Substitutions in a minibinder against a bacterial dUTPase

The target is a bacterial deoxyuridine 5'-triphosphate nucleotidohydrolase (dUTPase).

Target sequence: MSHARKQDQDQHEPGHPPLQLRRLDARAVLPKRMTALAAGLDLAACLPEGDALELAVGARALVPTGWALAIAKGYEGQVRPRSGLALRHGLTVLNAPGTIDADYRGELRVLLVNLGTAPIRIEHATRVAQLVIAPVATVEVVEVEELPPNSKRGAGGFGSTGS

Starting binder sequence: MSEEFIEEAKEELRAKGIKARVEEYQGDRWLMAKDRRGTQYPQPLNDKEEVRRFVRYVIRRAEE

Folding the sequences together gives this model.
Amino acid sequence: MSHARKQDQDQHEPGHPPLQLRRLDARAVLPKRMTALAAGLDLAACLPEGDALELAVGARALVPTGWALAIAKGYEGQVRPRSGLALRHGLTVLNAPGTIDADYRGELRVLLVNLGTAPIRIEHATRVAQLVIAPVATVEVVEVEELPPNSKRGAGGFGSTGS
Amino acid sequence: MSEEFIEEAKEELRAKGIKARVEEYQGDRWLMAKDRRGTQYPQPLNDKEEVRRFVRYVIRRAEE
């Protein structure tokens, strides 16, 4: 009878599979949403105690988060910049949206680039990016000679809208 | 990029008291420098001239 789980751990919406995270470092900060409706989970840098990372202007870095993840089939992870850091410092995610496939099981690292005007210092627990989990359409790629017609759009790019 | 070049870059940093190691991630290699203050500096090992500029930058920053 001691196997009951906490109810808050069981309250995410139906049809939204959990994101599974495995801690790789005791100092790692768990990704969390800023608000209940936020699209992304904050990703924090995980650096050794007493260490910091400096990015020269134009430099790039792979910043560890200290977490490995498992994304449910039918979904992808997207690593996106934080708008505040981009505006104030020119810090962004070089490969945004950094796609993480559902079969990836390695550590989540953030590829940052400094497009600002001064060196940027990143310390442990600095929130450097966000992670968005999004559904991915499964498509069959089919080459065709002609596209199917659309009654409203067609191929008439020369002012052909009839309303 | 030759292993000899990479070892020379690491030795140049180490001669100034700066720790240097190579890390690999998903098949890409990175030179990681760490100065006496614990500040780490990253550099991909993809271009010799970038690595030369990186070594000079880190030495200058570490001496500041």
């Amino acid at each position: 009878m001691s196997h009951a789980r906490k109810q808050d751990q069981d309250q995410h919406e139906p049809g939204h599979p959990p994101l599974q995270l495995r801690r790789l470092d005791a100092r790692a900060v768990l990704p969390k949403r800023m608000t209940a409706l936020a699209a992304g989970l904050d990703l924090a840098a995980c650096l050794p105690e007493g260490d910091a990372l400096e990015l020269a202007v134009g430099a790039r870095a792979l910043v560890p988060t200290g977490w490995a993840l498992a994304i449910a089939k039918g979904y992808e992870g997207q690593v996106r910049p934080r708008s505040g850091l981009a505006l104030r410092h020119g810090l962004t995610v070089l490969n945004a949206p950094g796609t993480i496939d559902a079969d990836y099981r390695g550590e989540l690292r953030v590829l940052l680039v400094n497009l600002g005007t001064a060196p940027i210092r990143i310390e442990h627990a600095t929130r450097v990016a966000q992670l968005v989990i999004a559904p991915v359409a499964t498509v069959e790629v089919v080459e065709v000679e002609e596209l199917p017609p659309n009654s409203k759009r067609g191929a008439g790019g020369f002012g052909s809208t009839g309303s | 990029m030759s292993e000899e070049f990479i070892e020379e870059a690491k030795e140049e940093l180490r001669a100034k008291g700066i720790k240097a190691r190579v890390e690999e991630y998903q098949g890409d290699r990175w030179l990681m420098a760490k100065d006496r203050r614990g500040t780490q500096y990253p550099q991909p090992l993809n271009d010799k001239e970038e690595v030369r500029r990186f070594v000079r930058y880190v030495i200058r920053r570490a001496e500041e």

All structures here, and the binding outcomes drawn from them, are computed rather than measured.

1. Does N46D, in a binder loop, leave binding intact? Result: No, it impairs predicted binding. N46 only grazes target R60, whereas D46 forms a salt bridge with it. That looks favorable, so the contacts do not explain the loss. The starting binder remains the incumbent, the best design so far.

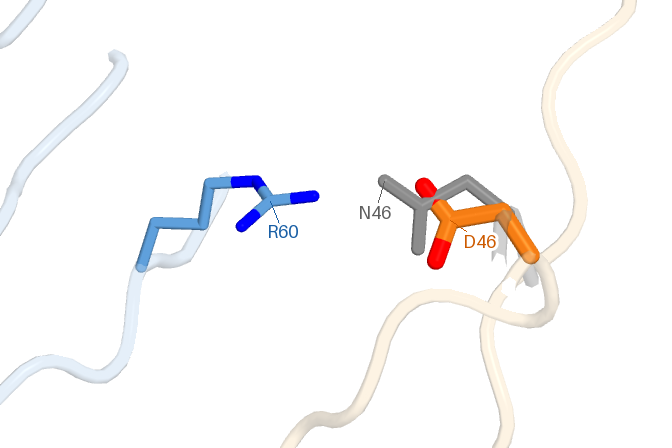
N46D beside target R60, with the old side chain gray, the new one orange and the target blue. Only one of the repeated predictions is pictured each time, with dashes for its possible hydrogen bonds; only those that persist from model to model count as bonds in the text.

2. Is the loop variant Q26V predicted to bind less well than the incumbent? Result: No, comparable binding is expected. Valine gives up a glancing contact with target Y104, and binder Q40 stops resting against target L53. Neither contact appears to matter much here, and the incumbent stays.

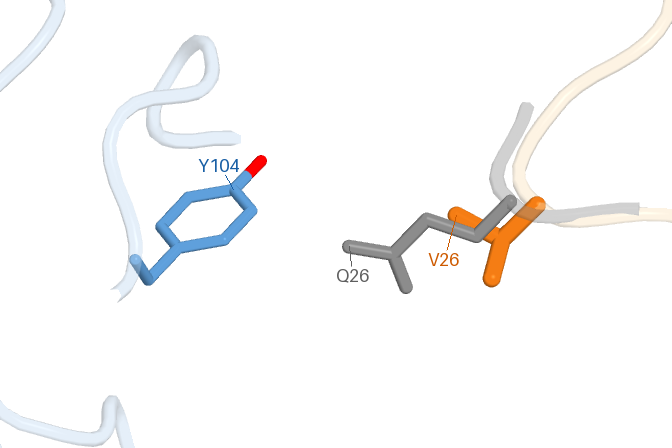
Q26V with target Y104.

3. Would Y57W, in the second helix, make the binder hold the target any differently? Result: Yes, more weakly, by prediction. Y57 hydrogen-bonds to target E54 and lies against target A56. The tryptophan design cannot be placed reliably, perhaps because its larger ring cannot reproduce that arrangement. Y57 is kept.

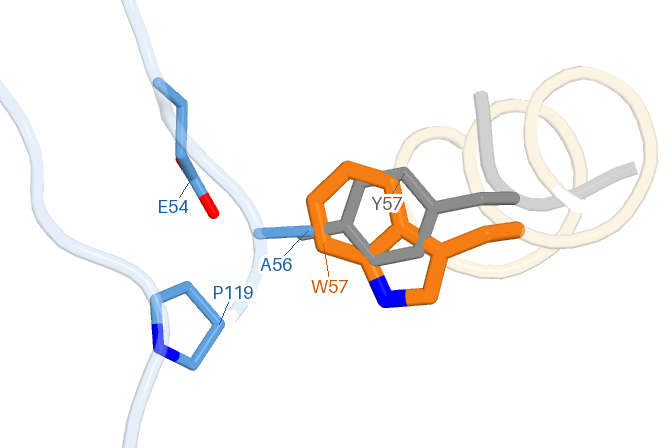
Y57W with target E54, A56 and P119.

4. Would you expect Y57F, at the same helix position, to help the binder engage the target? Result: No, it is expected to hinder engagement greatly. Phenylalanine keeps the ring but lacks the hydroxyl that bonds to target E54, which suggests that this bond matters. No dependable bound structure emerges to confirm it, and the incumbent stands.

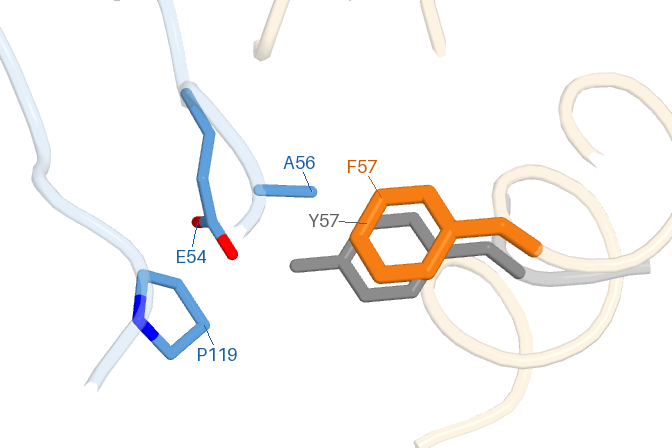
Y57F with target E54, A56 and P119.

5. Does W30F, in the binder's second strand, leave binding intact? Result: No, predicted binding is severely impaired. W30 spreads across target R60, A61, L62 and L111. A smaller ring probably covers too little of this largely nonpolar patch, although the variant's placement is uncertain. W30 stays.

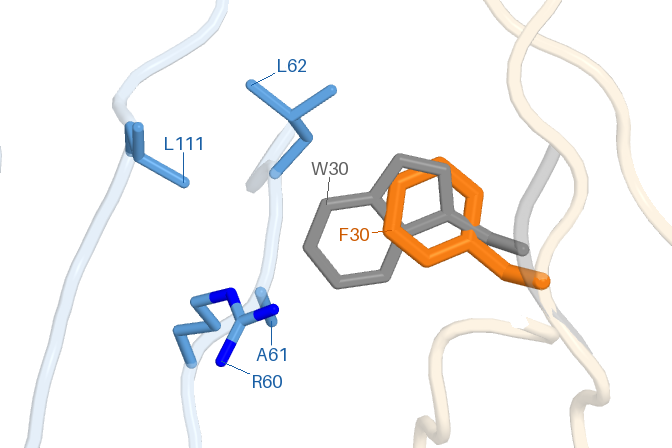
W30F with target R60, A61, L62 and L111.

6. Is weaker binding predicted for P42E, in the binder's third strand? Result: No, much better binding is expected. E42 keeps proline's contacts with target L53 and A61 and adds a hydrogen bond to the backbone of target L62, while binder Q40 loses its hydrogen bond to target D51. The new bond may explain the gain, as may removing proline, which lacks a backbone NH and suits strands poorly. This design becomes the incumbent.

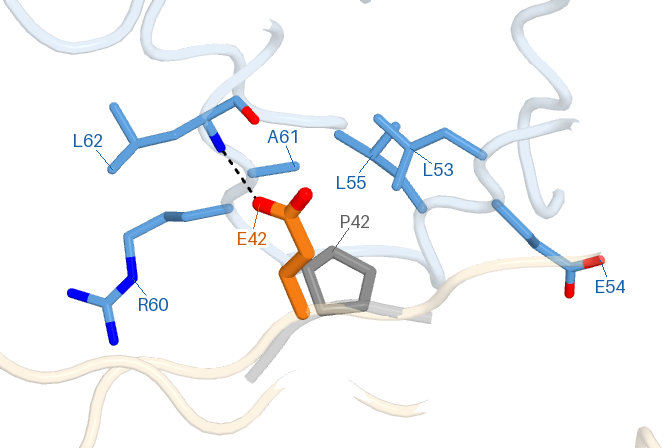
P42E with target L53, A61, L62 and their neighbors.

7. Would K34R, in the second strand, leave the binder binding any differently from the incumbent? Result: Yes, far more weakly in the prediction. K34 forms a salt bridge with target D51. Arginine keeps the positive charge, yet the design finds no convincing position on the target, so the contacts leave the loss unexplained. K34 is retained.

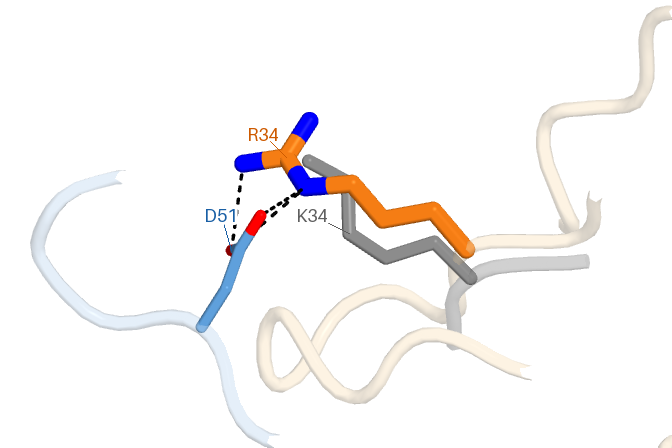
K34R with target D51.

8. Would you expect Q40E, in the third strand, to help the binder engage the target? Result: No, it is predicted to hinder engagement severely. Q40 pairs its backbone with those of target A52 and E54 and leans on target L53. Glutamate brings a negative charge near target D51, so repulsion is plausible, though the modelled complex is too uncertain to show it. The incumbent stays.

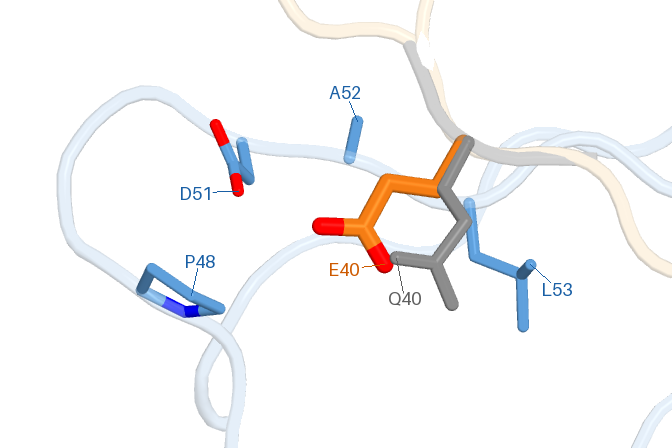
Q40E laid onto the earlier design's pose, with target P48, D51, A52 and L53.

9. Does T39R, also in the binder's third strand, leave binding intact? Result: No, computed binding falls sharply. T39 hydrogen-bonds to target R121, and the variant has no trustworthy bound arrangement. A long, positive side chain may crowd and repel that target arginine. T39 is kept.

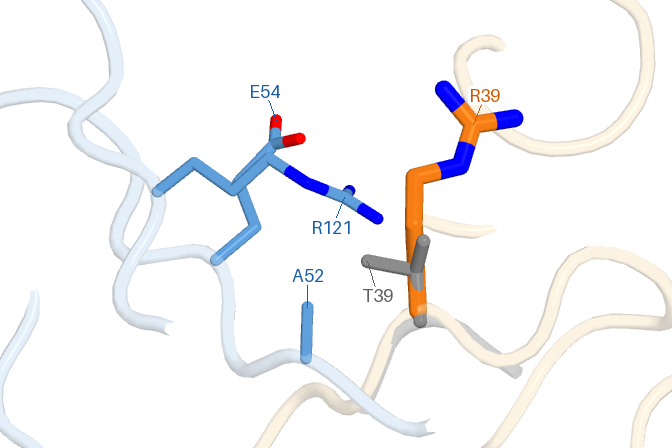
T39R laid onto the earlier design's pose, with target A52, E54 and R121.

10. Is the first-strand variant Y25R predicted to bind less well than the incumbent? Result: Yes, much weaker binding is predicted. Y25 rests on target L62 and R109 and hydrogen-bonds to target Y104 and the backbone of target E107. The variant cannot be positioned with confidence, possibly because it trades a flat ring for a positive charge beside target R109. Y25 stays.

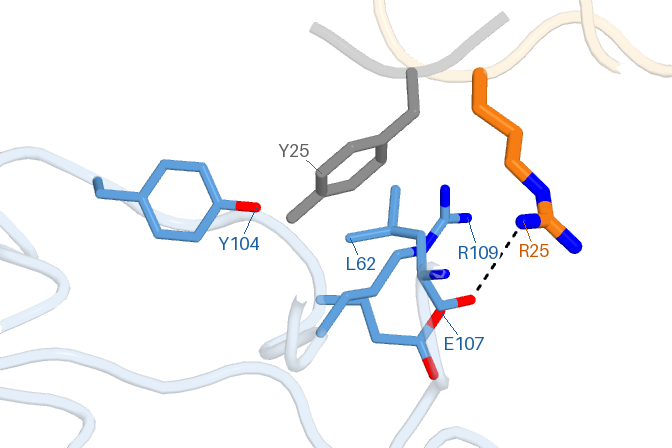
Y25R with target L62, Y104, E107 and R109.

11. Would Q26R in a loop, with E42T and Q43T in the third strand, make the binder bind any differently? Result: Yes, it is predicted to bind more strongly. In the incumbent, Q26 hydrogen-bonds to target Y104. The longer R26 lies against that ring and bonds to the backbone of target T99. T42 keeps the bond to the backbone of target L62 but loses the packing against target L53 and A61, and T43, like Q43, only brushes target R60. Elsewhere, binder Y25 trades its bond to target Y104 for one to the backbone of target R109, and binder Q40 regains its bond to target D51 while leaving target L53. The added reach of R26 may contribute, but no substitution is isolated. All three pass into the new incumbent.

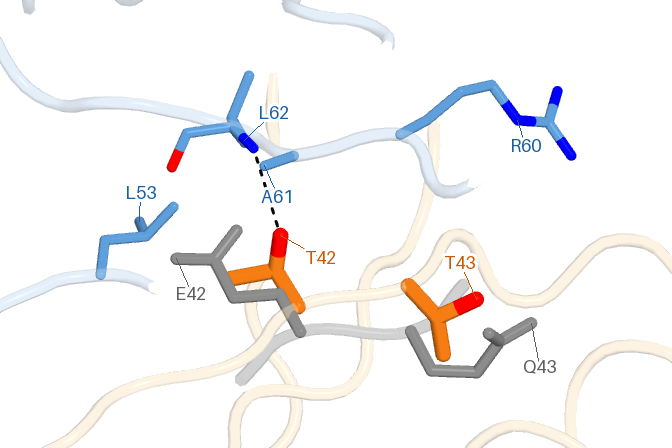
E42T and Q43T with target L53, R60, A61 and L62.

12. Would you expect E23A, K34R and Q40L, one in each binder strand, to help engagement? Result: No, together they are expected to hinder it greatly. A23 loses the salt bridge to target R109, while R34 preserves the one to target D51. L40 keeps the backbone pairing and nestles against target D51, A52 and L53, but its side chain cannot hydrogen-bond to D51. Binder R26 and T42 also lose their bonds to the target backbone, although binder Y25 regains its bond to target Y104. The lost polar contacts may add up, but the blame cannot be assigned to one substitution. The incumbent stands.

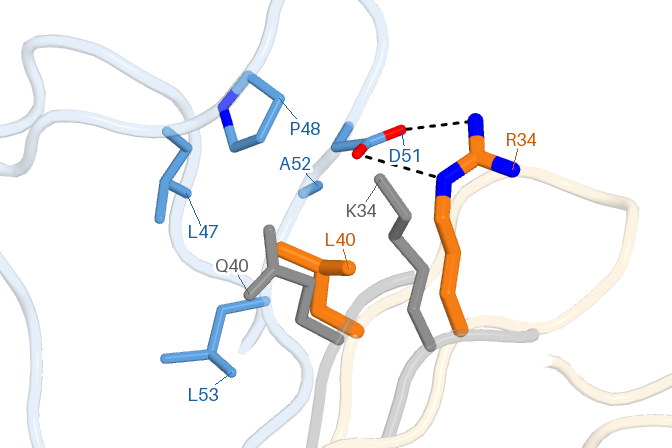
Q40L and K34R with target L47, P48, D51, A52 and L53.

13. Does K10A, in the binder's first helix, leave binding intact? Result: Yes, predicted binding is essentially untouched. Neither lysine nor alanine makes lasting contact with the target, which probably explains the indifference. The substitution is not carried forward.

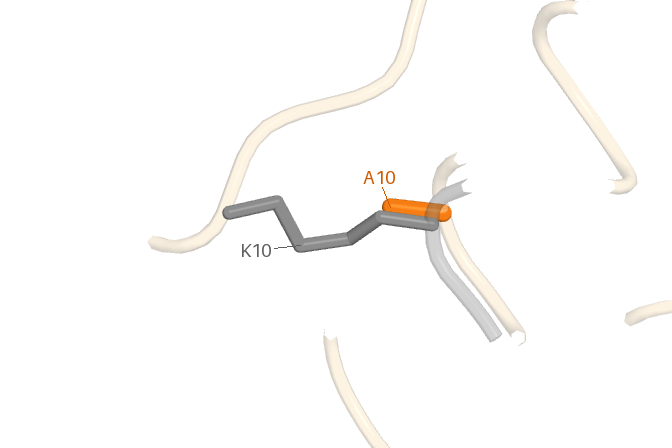
K10A, with no target residue close enough to draw.

14. Is the third-strand variant Q40H predicted to bind less well than the incumbent? Result: No, better binding is expected. H40 retains glutamine's hydrogen bond to target D51 and its backbone pairing with target A52 and E54, and adds packing against target D51, A52 and L53. A polar ring seems to suit this spot because it can bond and pack at once. This design becomes the incumbent.

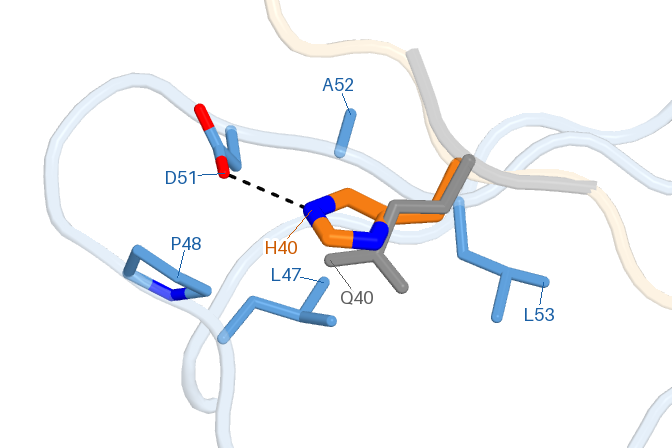
Q40H with target L47, P48, D51, A52 and L53.

15. Would R37K in a loop, with E50Y and Y57F in the second helix, make the binder bind any differently? Result: Yes, more weakly, as modelled. K37, like R37, hardly reaches target G50. Y50 replaces a salt bridge to target R60 with packing against it and hydrogen bonds to the backbone of target G58, A59 and R60. F57 keeps contact with target A56 and adds target P119 but loses the bond to target E54, against which binder T39 now rests. Losing that bond fits the result for Y57F alone, though the other substitutions may also matter. The incumbent stays.

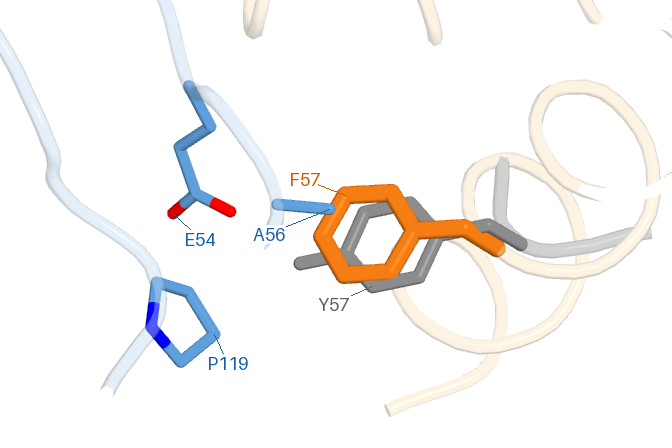
Y57F with target E54, A56 and P119.

16. Would you expect K34R, in the second strand of the present incumbent, to help engagement? Result: No, predicted engagement seems unaffected. Both lysine and arginine form the salt bridge with target D51. The large loss in design 7 may therefore reflect its different surrounding sequence or its uncertain structure more than arginine itself. K34 is kept.

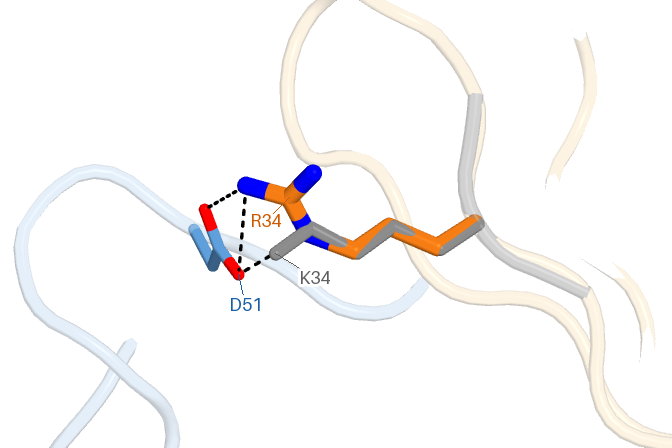
K34R beside target D51.

The best design overall is design 14, which differs from the starting binder by Q26R, Q40H, P42T and Q43T and is predicted to bind far better.

Final binder sequence: MSEEFIEEAKEELRAKGIKARVEEYRGDRWLMAKDRRGTHYTTPLNDKEEVRRFVRYVIRRAEE

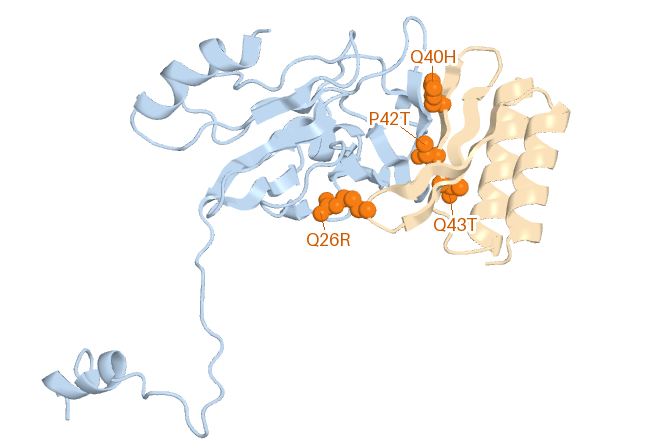
The final complex, with the target pale blue, the binder pale orange and side chains that differ from the start as orange spheres.

The predictions favor a binder whose third strand pairs with the target backbone at A52 and E54, through binder G38 and H40. Along that strand they favor a small polar threonine at 39 for target R121, histidine at 40 for target D51, and threonine or glutamate at 42 to bond to the backbone of target L62. Binder Y25 and W30 supply broad aromatic surfaces around target L62, and binder Y57 offers a hydroxyl to target E54. The best design also sets binder R26 against target Y104 and pairs binder E23, K34, E50 and R61 with the opposite charges of target R109, D51, R60 and E54, respectively, though their separate contributions are not established.

The predictions disfavor proline at binder position 42, phenylalanine at 30, phenylalanine or tryptophan at 57, and charges placed near like charges on the target, as with arginine at 25 or 39 and glutamate at 40. They also disfavor aspartate at 46, despite its added salt bridge.